The target is an ArsR family transcriptional regulator from Thermoprotei, possibly just one domain of it: MRVLGKVERLRILALLRRRPMYVSEIARMLGMPYPLVHLHLKAMERVGLVESRYEMVTGARPHVRRYYRARDFRIVITPDLIARLAGGEGGEG

The starting binder is an antibody Fv: VH: EVQLVESGGGLVQPGGSLRLSCAASGFTFSDSLMSWVRQAPGKGPEWVANIDEEGAEIHYVDSVKGRFTISRDNAKNSLYLQMNSLRAEDTAVYYCARFDFSRMESDYWGQGTLVTVSS VL: DIQMTQSPSSLSASVGDRVTVTCRASEFISLNLNWYQQKPGKAPKVLIYAADNLESGVPSRFSGSGSGTDFTLTISSLQPEDFATYYCQQDFYMPFTFGQGTKLEIK

Predicted starting complex, target first:
């Protein structure tokens, strides 16, 4: 729950629901600093909210490039959960 | 206690190649975004290339795309820059730098290694 | 790429003067602007990060201000050891980019 407590992460997840994207692409589309997007994606990947995939970029200089996609997840938000988060303790995710 | 030590610089003719190395210590190298930054004589610094912690996100300045390759070996705590098709304008001191995500800044730089491209 | 334009390119001032250097980004970079000091023969050192945060060990006579595209470095009372070249640098979008520098000479 704490992972989803940052508005920037929700904005990134909403964007990734549209299609998979590269970090630099997300940064440009949200007007969000590249290092901040990178940090958020790493945190969300650690808990399974997003996943990274690799794509072969073909052409004159073939190379492998990493992009992210949102995983499917469900989180139930209740008044009791909100009260626990506002108290600064308890379960989160 | 953070140390970054560059090596591999030298004199090379136009069209030649060099491989720069940066030995890192005093921090968890595999958790750090790393960069090569160069500075030509009498000029300001120029960010040459960046590489993320896993080597999966790489960016180059346009002037070196297709000629330079940044890489890392996390098992050896080492950063590399392979420089091919060198030109006179690549003459510079090359620095290895660590990016600190907590402050959003490149907080540690090596001493630099000089690359001279001259006929 | 984001271009960083510094002004002035060089500056002469006396010990005790207030000195101001400006930096303009070619597009919005929020607060993602760092200031570096470089002395001859040395690597650049961070003075200010995130527009207005003083790096540890940097004297309080240094300050930064601005946001968006227009930024300022101020030295409130110039000291002899402040003779150096100053660079701004953005880390909002890749590639990171530096300004061309401001050379500060002490009269």

Numbering runs sequentially along each chain, without an antibody scheme. The site centers on a helical stretch of the target holding Tyr34, Pro35, Leu36 and His38. The heavy chain covers this stretch and extends to target Lys42, Tyr54 and Arg66, while the light chain reaches target Ala27, Arg28 and the loop from Gly31 to Pro33. All structures and effects here are computed predictions, and none has been confirmed by experiment.

## Mutant 1

Light-chain Phe92 to Met makes predicted binding much weaker. In CDR-L3, the phenylalanine lies against target Gly31, Met32 and Pro33, and its backbone hydrogen-bonds to that of target Tyr34. The mutant has no reliable pose, so contacts cannot explain the loss. The starting design remains the current lead.

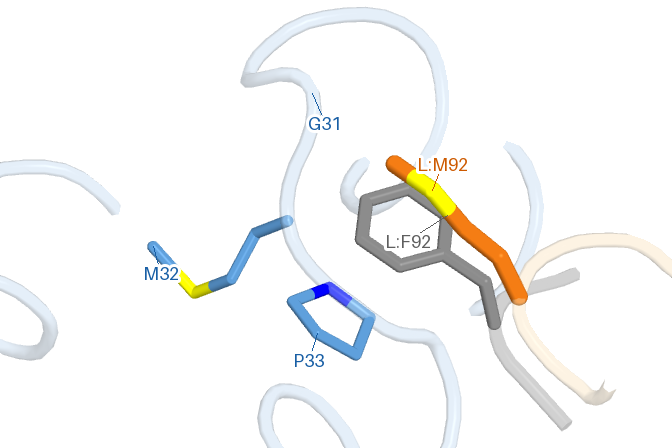
Light-chain Phe92 to Met, overlaid on the earlier pose by target Gly31, Met32 and Pro33, with the old side chain gray, the new orange and the target blue. The close-ups each come from a single predicted structure, whose polar contacts are dashed; the text follows the consensus of the predictions, so the two can differ.

## Mutant 2

Heavy-chain Glu53 to His and Glu57 to Met, with light-chain Glu27 to Tyr and Tyr93 to Gln, are predicted to destabilize the complex severely. In the lead, Glu53 hydrogen-bonds to target His38, and Glu27 forms a salt bridge with target Arg28. No dependable pose emerges, but stripping acids from a surface that faces basic residues may be costly.

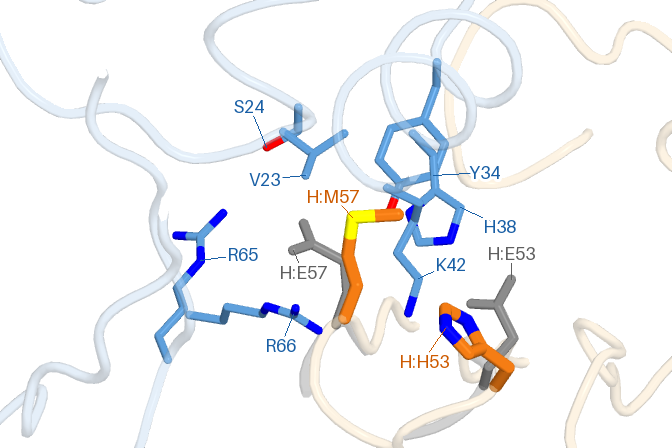
Heavy-chain Glu57 to Met and Glu53 to His, overlaid near target Val23, Tyr34 and His38.

## Mutant 3

With heavy-chain Ala56 to Leu and light-chain Glu27 to Asp, Phe92 to Asn and Tyr93 to Gly, the Fv is predicted to bind far more weakly. Its placement is uncertain. The light chain gives up the rings that cover target Ala27, Arg28 and the following loop, while leucine may crowd target Tyr54 and Arg66.

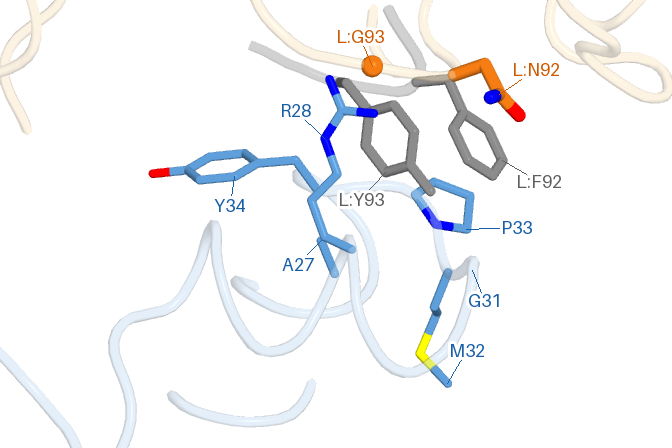
Light-chain Phe92 to Asn and Tyr93 to Gly, overlaid near target Ala27, Arg28 and Pro33.

## Mutant 4

Heavy-chain Leu33 to Trp is predicted to stabilize the complex. The CDR-H1 leucine has no consistent target contact, whereas tryptophan rests against target Tyr34, Pro35 and His38 and hydrogen-bonds to His38. Its broad ring, which carries a hydrogen-bond donor, probably fills space that leucine cannot. Although heavy-chain Glu57 loses its packing against target Val23 and Tyr34, this mutant becomes the current lead.

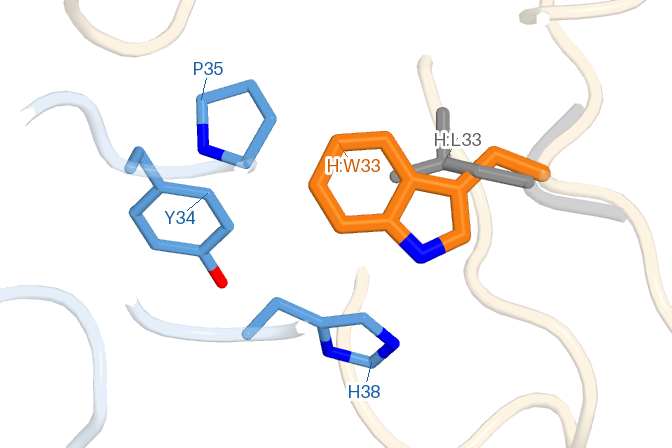
Heavy-chain Leu33 to Trp beside target Tyr34, Pro35 and His38.

## Mutant 5

Predicted binding is much weaker with heavy-chain His59 to Tyr, Phe99 to Leu, Phe101 to Trp and Met104 to Val. In the lead, His59 hydrogen-bonds to target Tyr34, and the other three, all in CDR-H3, cluster around target Pro35. The mutant finds no convincing pose. These replacements retain hydrophobic character, so shape may matter too.

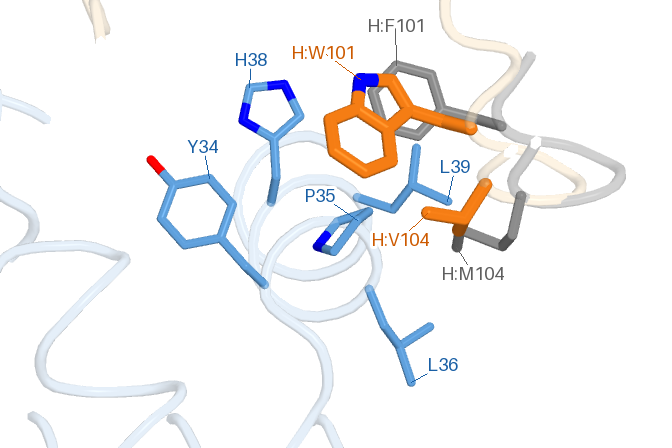
Heavy-chain Phe101 to Trp and Met104 to Val, overlaid near target Pro35, Leu36 and Leu39.

## Mutant 6

Heavy-chain Phe99 to Leu, Phe101 to Met and Met104 to Leu, plus light-chain Tyr93 to Ala, are predicted to destabilize the complex greatly. The pose is unresolved. Aromatic faces pack well against proline, and aliphatic side chains may be poor substitutes around target Pro35. Alanine also offers little cover for target Ala27 and Arg28.

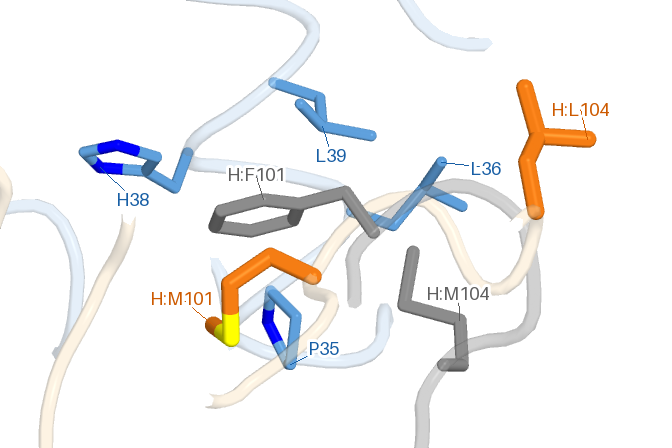
Heavy-chain Phe101 to Met and Met104 to Leu, overlaid near target Pro35, Leu36 and His38.

## Mutant 7

A mutant combining heavy-chain Glu53 to Asp, Phe99 to Val and Phe101 to Leu is predicted to bind far more weakly. Each side chain shrinks, plausibly loosening the fit around target Pro35, His38 and Leu39, though there is no trustworthy pose to check.

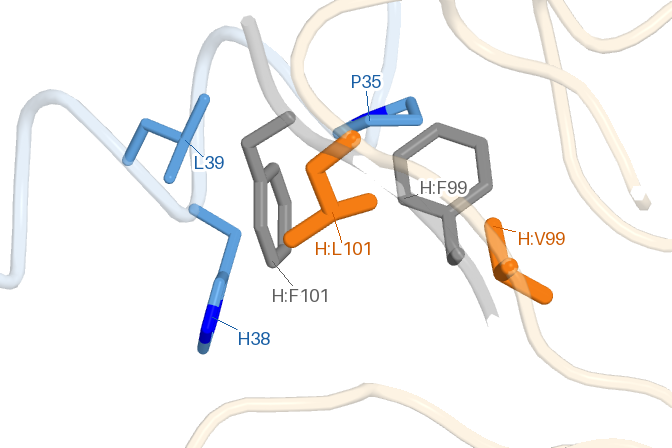
Heavy-chain Phe101 to Leu and Phe99 to Val near target Pro35, His38 and Leu39.

## Mutant 8

With heavy-chain Arg103 to Lys and Glu105 to Ala, plus light-chain Phe92 to Met, predicted binding is stronger. Neither CDR-H3 position touches the target consistently, before or after. Met92 preserves the packing on target Gly31, Met32 and Pro33 and the backbone hydrogen bond to Tyr34, so these contacts do not explain the gain.

The same methionine fares badly in mutant 1, suggesting that its effect depends on context, here heavy-chain Trp33 and the altered CDR-H3. All three mutations enter the current lead.

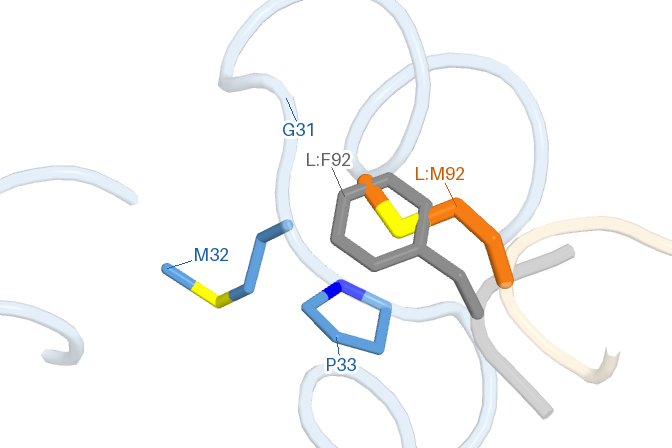
Light-chain Phe92 to Met beside target Gly31, Met32 and Pro33.

## Mutant 9

Heavy-chain Phe101 to Asp and Met104 to Lys, with light-chain Tyr93 to Arg, make predicted binding much weaker. No credible pose remains. The heavy-chain mutations put charges where the lead meets nonpolar target Pro35, Leu36 and Leu39, and burying unpaired charges is generally costly. Light-chain Arg93 could also repel target Arg28.

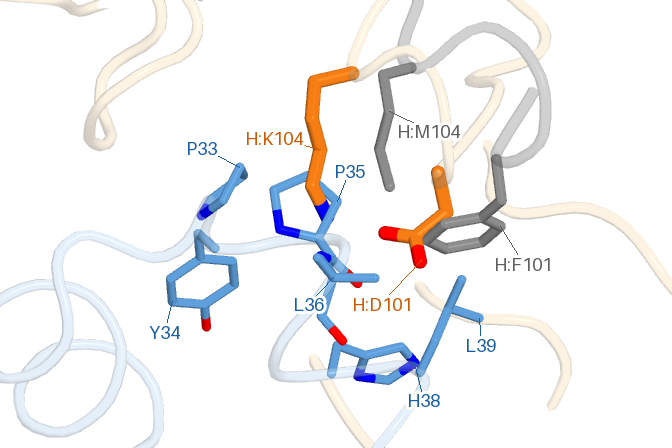
Heavy-chain Phe101 to Asp and Met104 to Lys, overlaid near target Pro35, Leu36 and Leu39.

## Mutant 10

Heavy-chain Glu54 to Leu and Glu57 to Met, alongside light-chain Asn32 to Ser and Asp91 to Glu, are predicted to destabilize the complex sharply. In the current lead, Glu57 hydrogen-bonds to target Tyr34 and His38, Glu54 grazes target Arg66, and the light-chain pair borders target Pro33 and Pro35. The mutant cannot be placed reliably, but nonpolar replacements may suit the polar CDR-H2 edge poorly.

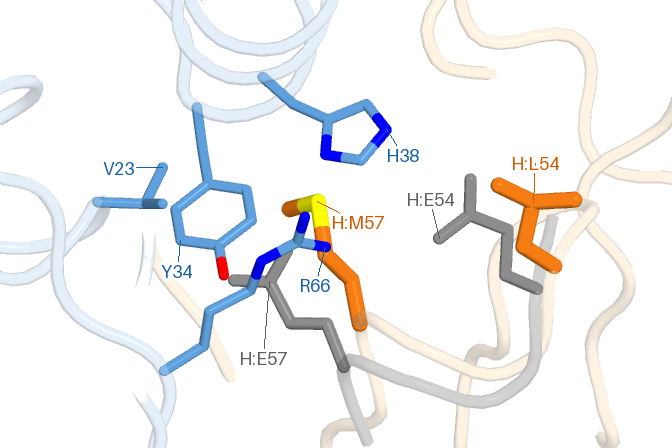
Heavy-chain Glu57 to Met and Glu54 to Leu, overlaid near target Tyr34, His38 and Arg66.

## Mutant 11

After heavy-chain Glu53 to Ile and Ala56 to Pro, plus light-chain Phe96 to Gly, the Fv is predicted to bind much more weakly. Its pose is undetermined. Isoleucine's side chain cannot hydrogen-bond to target His38, glycine removes a ring from target Pro35, and proline may constrain CDR-H2 beside target Tyr54.

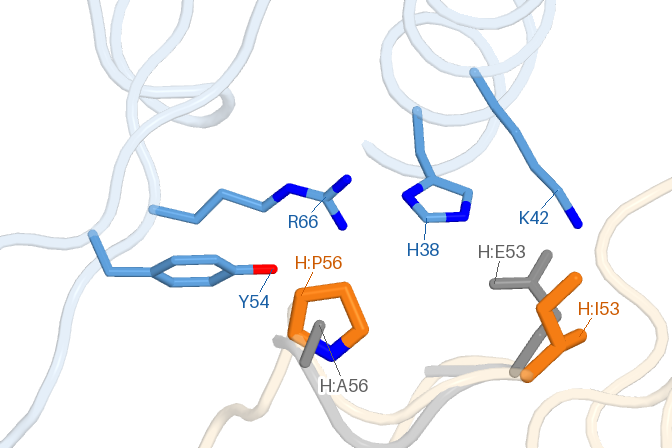
Heavy-chain Glu53 to Ile and Ala56 to Pro, overlaid near target His38 and Tyr54.

## Mutant 12

Predicted binding is far weaker with heavy-chain Ala56 to Pro and Phe101 to His, plus light-chain Tyr93 to Phe. Pro56 still meets target Tyr54, and Phe93 still meets target Ala27 and Arg28. The smaller, more polar His101, however, only brushes target Pro35 and loses His38 and Leu39.

Target His38 also trades hydrogen bonds with heavy-chain Glu53 and Glu57 for one with Asp52. The thinner CDR-H3 packing is a likely contributor, though it is not tested alone.

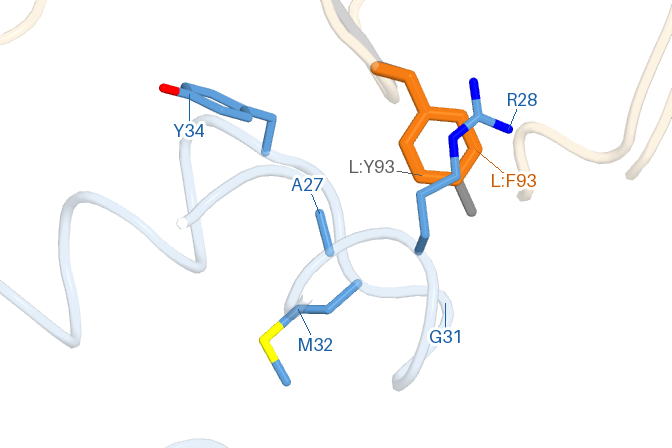
Light-chain Tyr93 to Phe beside target Ala27 and Arg28.

## Mutant 13

Heavy-chain Glu53 to Arg and Phe99 to Leu, with light-chain Tyr93 to Arg, are predicted to destabilize the complex heavily. With no firm pose, repulsion is one possibility: the new arginines replace partners of target His38 and Arg28 on an already basic surface. Target Pro35 also loses an aromatic neighbor.

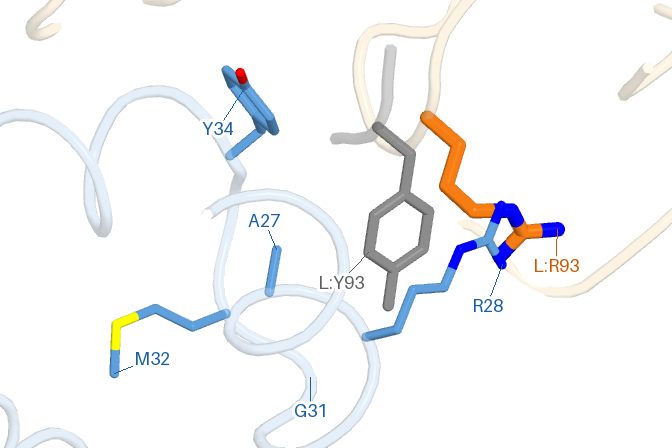
Light-chain Tyr93 to Arg, overlaid near target Ala27 and Arg28.

## Mutant 14

Carrying heavy-chain Asp31 to Ser and Ser106 to Thr, and light-chain Leu31 to Asn and Asn32 to Arg, the Fv is predicted to bind more tightly. Only light-chain position 32 contacts the target consistently, with arginine resting on target Pro33 as asparagine does. The gain may be indirect, perhaps through loop shape, and no single mutation can claim it. All four join the current lead.

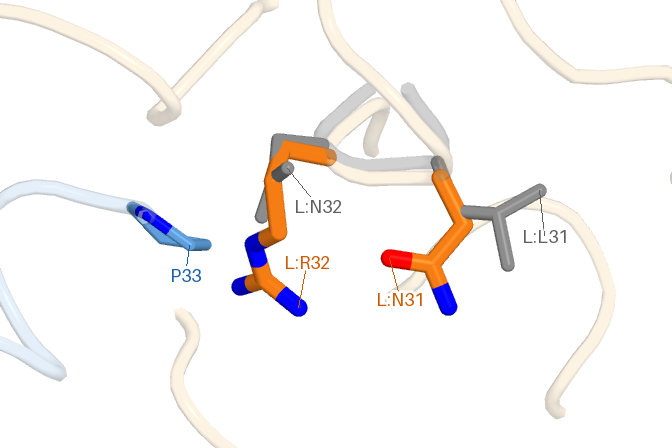
Light-chain Asn32 to Arg and Leu31 to Asn near target Pro33.

## Mutant 15

Heavy-chain Glu54 to Arg and Ala56 to Gly, plus light-chain Tyr93 to Met, make predicted binding weaker. In the current lead, Glu54 forms salt bridges with target Lys42 and Arg66; arginine has no lasting contact. Gly56 scarcely reaches target Tyr54 and Arg66. Met93 keeps target Ala27 and Arg28 and adds Ser24, so the loss probably arises in CDR-H2.

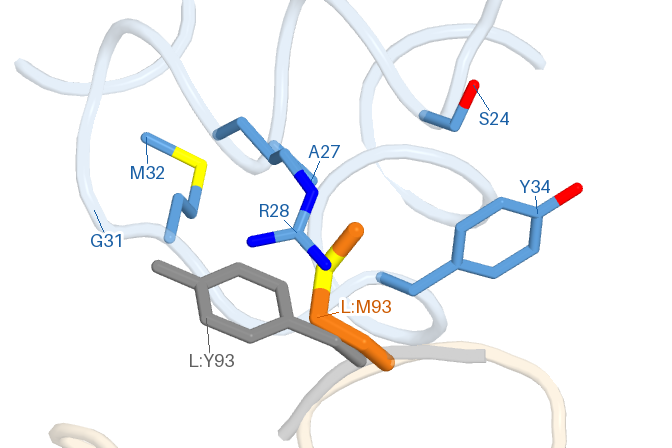
Light-chain Tyr93 to Met beside target Ser24, Ala27 and Arg28.

## Mutant 16

Predicted binding becomes much weaker with heavy-chain Trp33 to Leu, Glu53 to Asp and Met104 to Asn, plus light-chain Met92 to Phe. Leu33 retains only target Tyr34, Asp53 leaves target His38 for a salt bridge with Lys42, and Asn104 keeps just a faint contact with target Pro35. Phe92 matches methionine's contacts.

Elsewhere, heavy-chain Asp52 loses target Arg66 and His59 loses target Tyr34, while His59 and Glu57 gain hydrogen bonds to target Ser24. The new polar contacts apparently cannot repay the lost central packing.

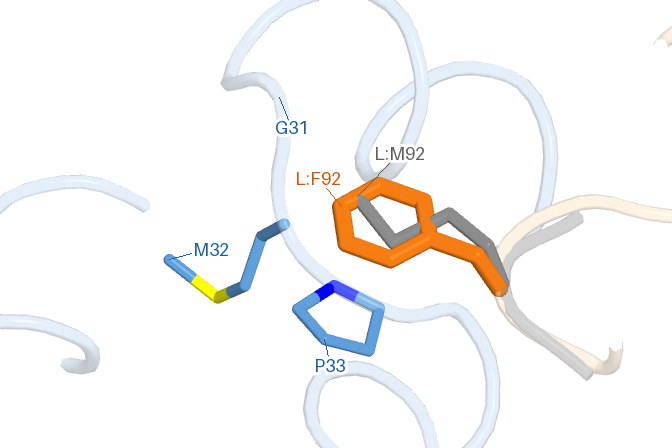
Light-chain Met92 to Phe beside target Gly31, Met32 and Pro33.

## Mutant 17

Heavy-chain Glu57 to Asn and Phe99 to Asn, with light-chain Met94 to Leu, are predicted to destabilize the complex substantially. The Fv adopts a different pose. Position 57 moves from target Val23 to Met56, position 94 leaves target Tyr34 for Met56, Pro62 and Val64, and Asn99 has no regular contact. Losing the ring against target Pro35 may help dislodge the original arrangement.

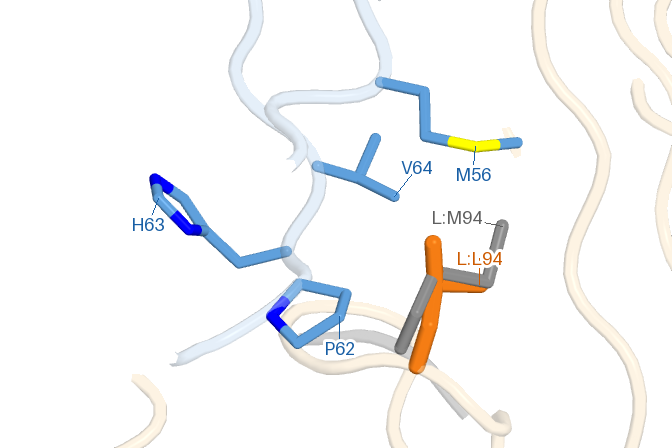
Light-chain Met94 to Leu near target Met56, Pro62 and Val64, with the old binder overlaid on the new pose.

## The resulting design

The best design overall is mutant 14: VH: EVQLVESGGGLVQPGGSLRLSCAASGFTFSSSWMSWVRQAPGKGPEWVANIDEEGAEIHYVDSVKGRFTISRDNAKNSLYLQMNSLRAEDTAVYYCARFDFSKMATDYWGQGTLVTVSS VL: DIQMTQSPSSLSASVGDRVTVTCRASEFISNRLNWYQQKPGKAPKVLIYAADNLESGVPSRFSGSGSGTDFTLTISSLQPEDFATYYCQQDMYMPFTFGQGTKLEIK

It carries heavy-chain Ser31, Trp33, Lys103, Ala105 and Thr106, and light-chain Asn31, Arg32 and Met92. Its predicted binding is much stronger than the starting design's, with moderate confidence in the modelled interface.

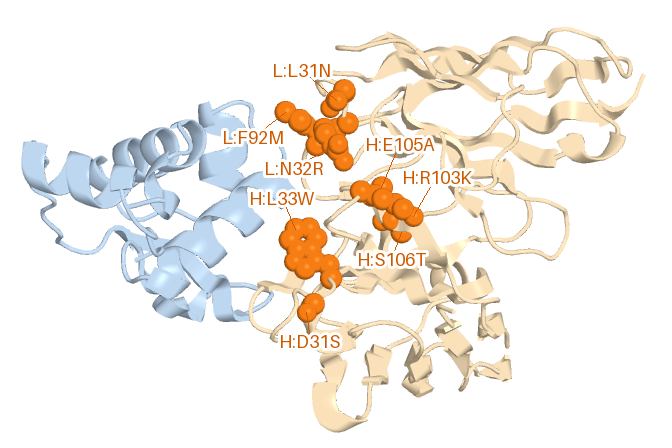
The final complex, with the target pale blue, the binder pale orange and the mutated side chains as orange spheres.

## What this target wants

The predictions favor aromatic and hydrophobic cover over target Tyr34, Pro35, Leu36, His38 and Leu39. Heavy-chain Trp33, the only improvement tested alone, supplies both packing and a hydrogen bond. Heavy-chain Phe99, Phe101 and Met104 complete that cover. Every mutant replacing them fares worse, though always alongside other mutations.

Around this center, the predictions favor acids facing basic residues: heavy-chain Asp52 and Glu54 at target Arg66 and Lys42, and light-chain Glu27 at target Arg28. Heavy-chain Glu53 and His59 hydrogen-bond to target His38 and Tyr34, and the small heavy-chain Ala56 fits against target Tyr54. Light-chain Arg32, Met92, Tyr93 and Met94 provide long or aromatic side chains from target Ala27 to Tyr34, with position 92 adding a backbone hydrogen bond and its preferred side chain depending on context.

The predictions argue against shrinking or charging the side chains around target Pro35, removing the CDR-H2 acids, or aiming arginine at the target's basic patches. They favor preserving the central contacts while varying the loop positions around them.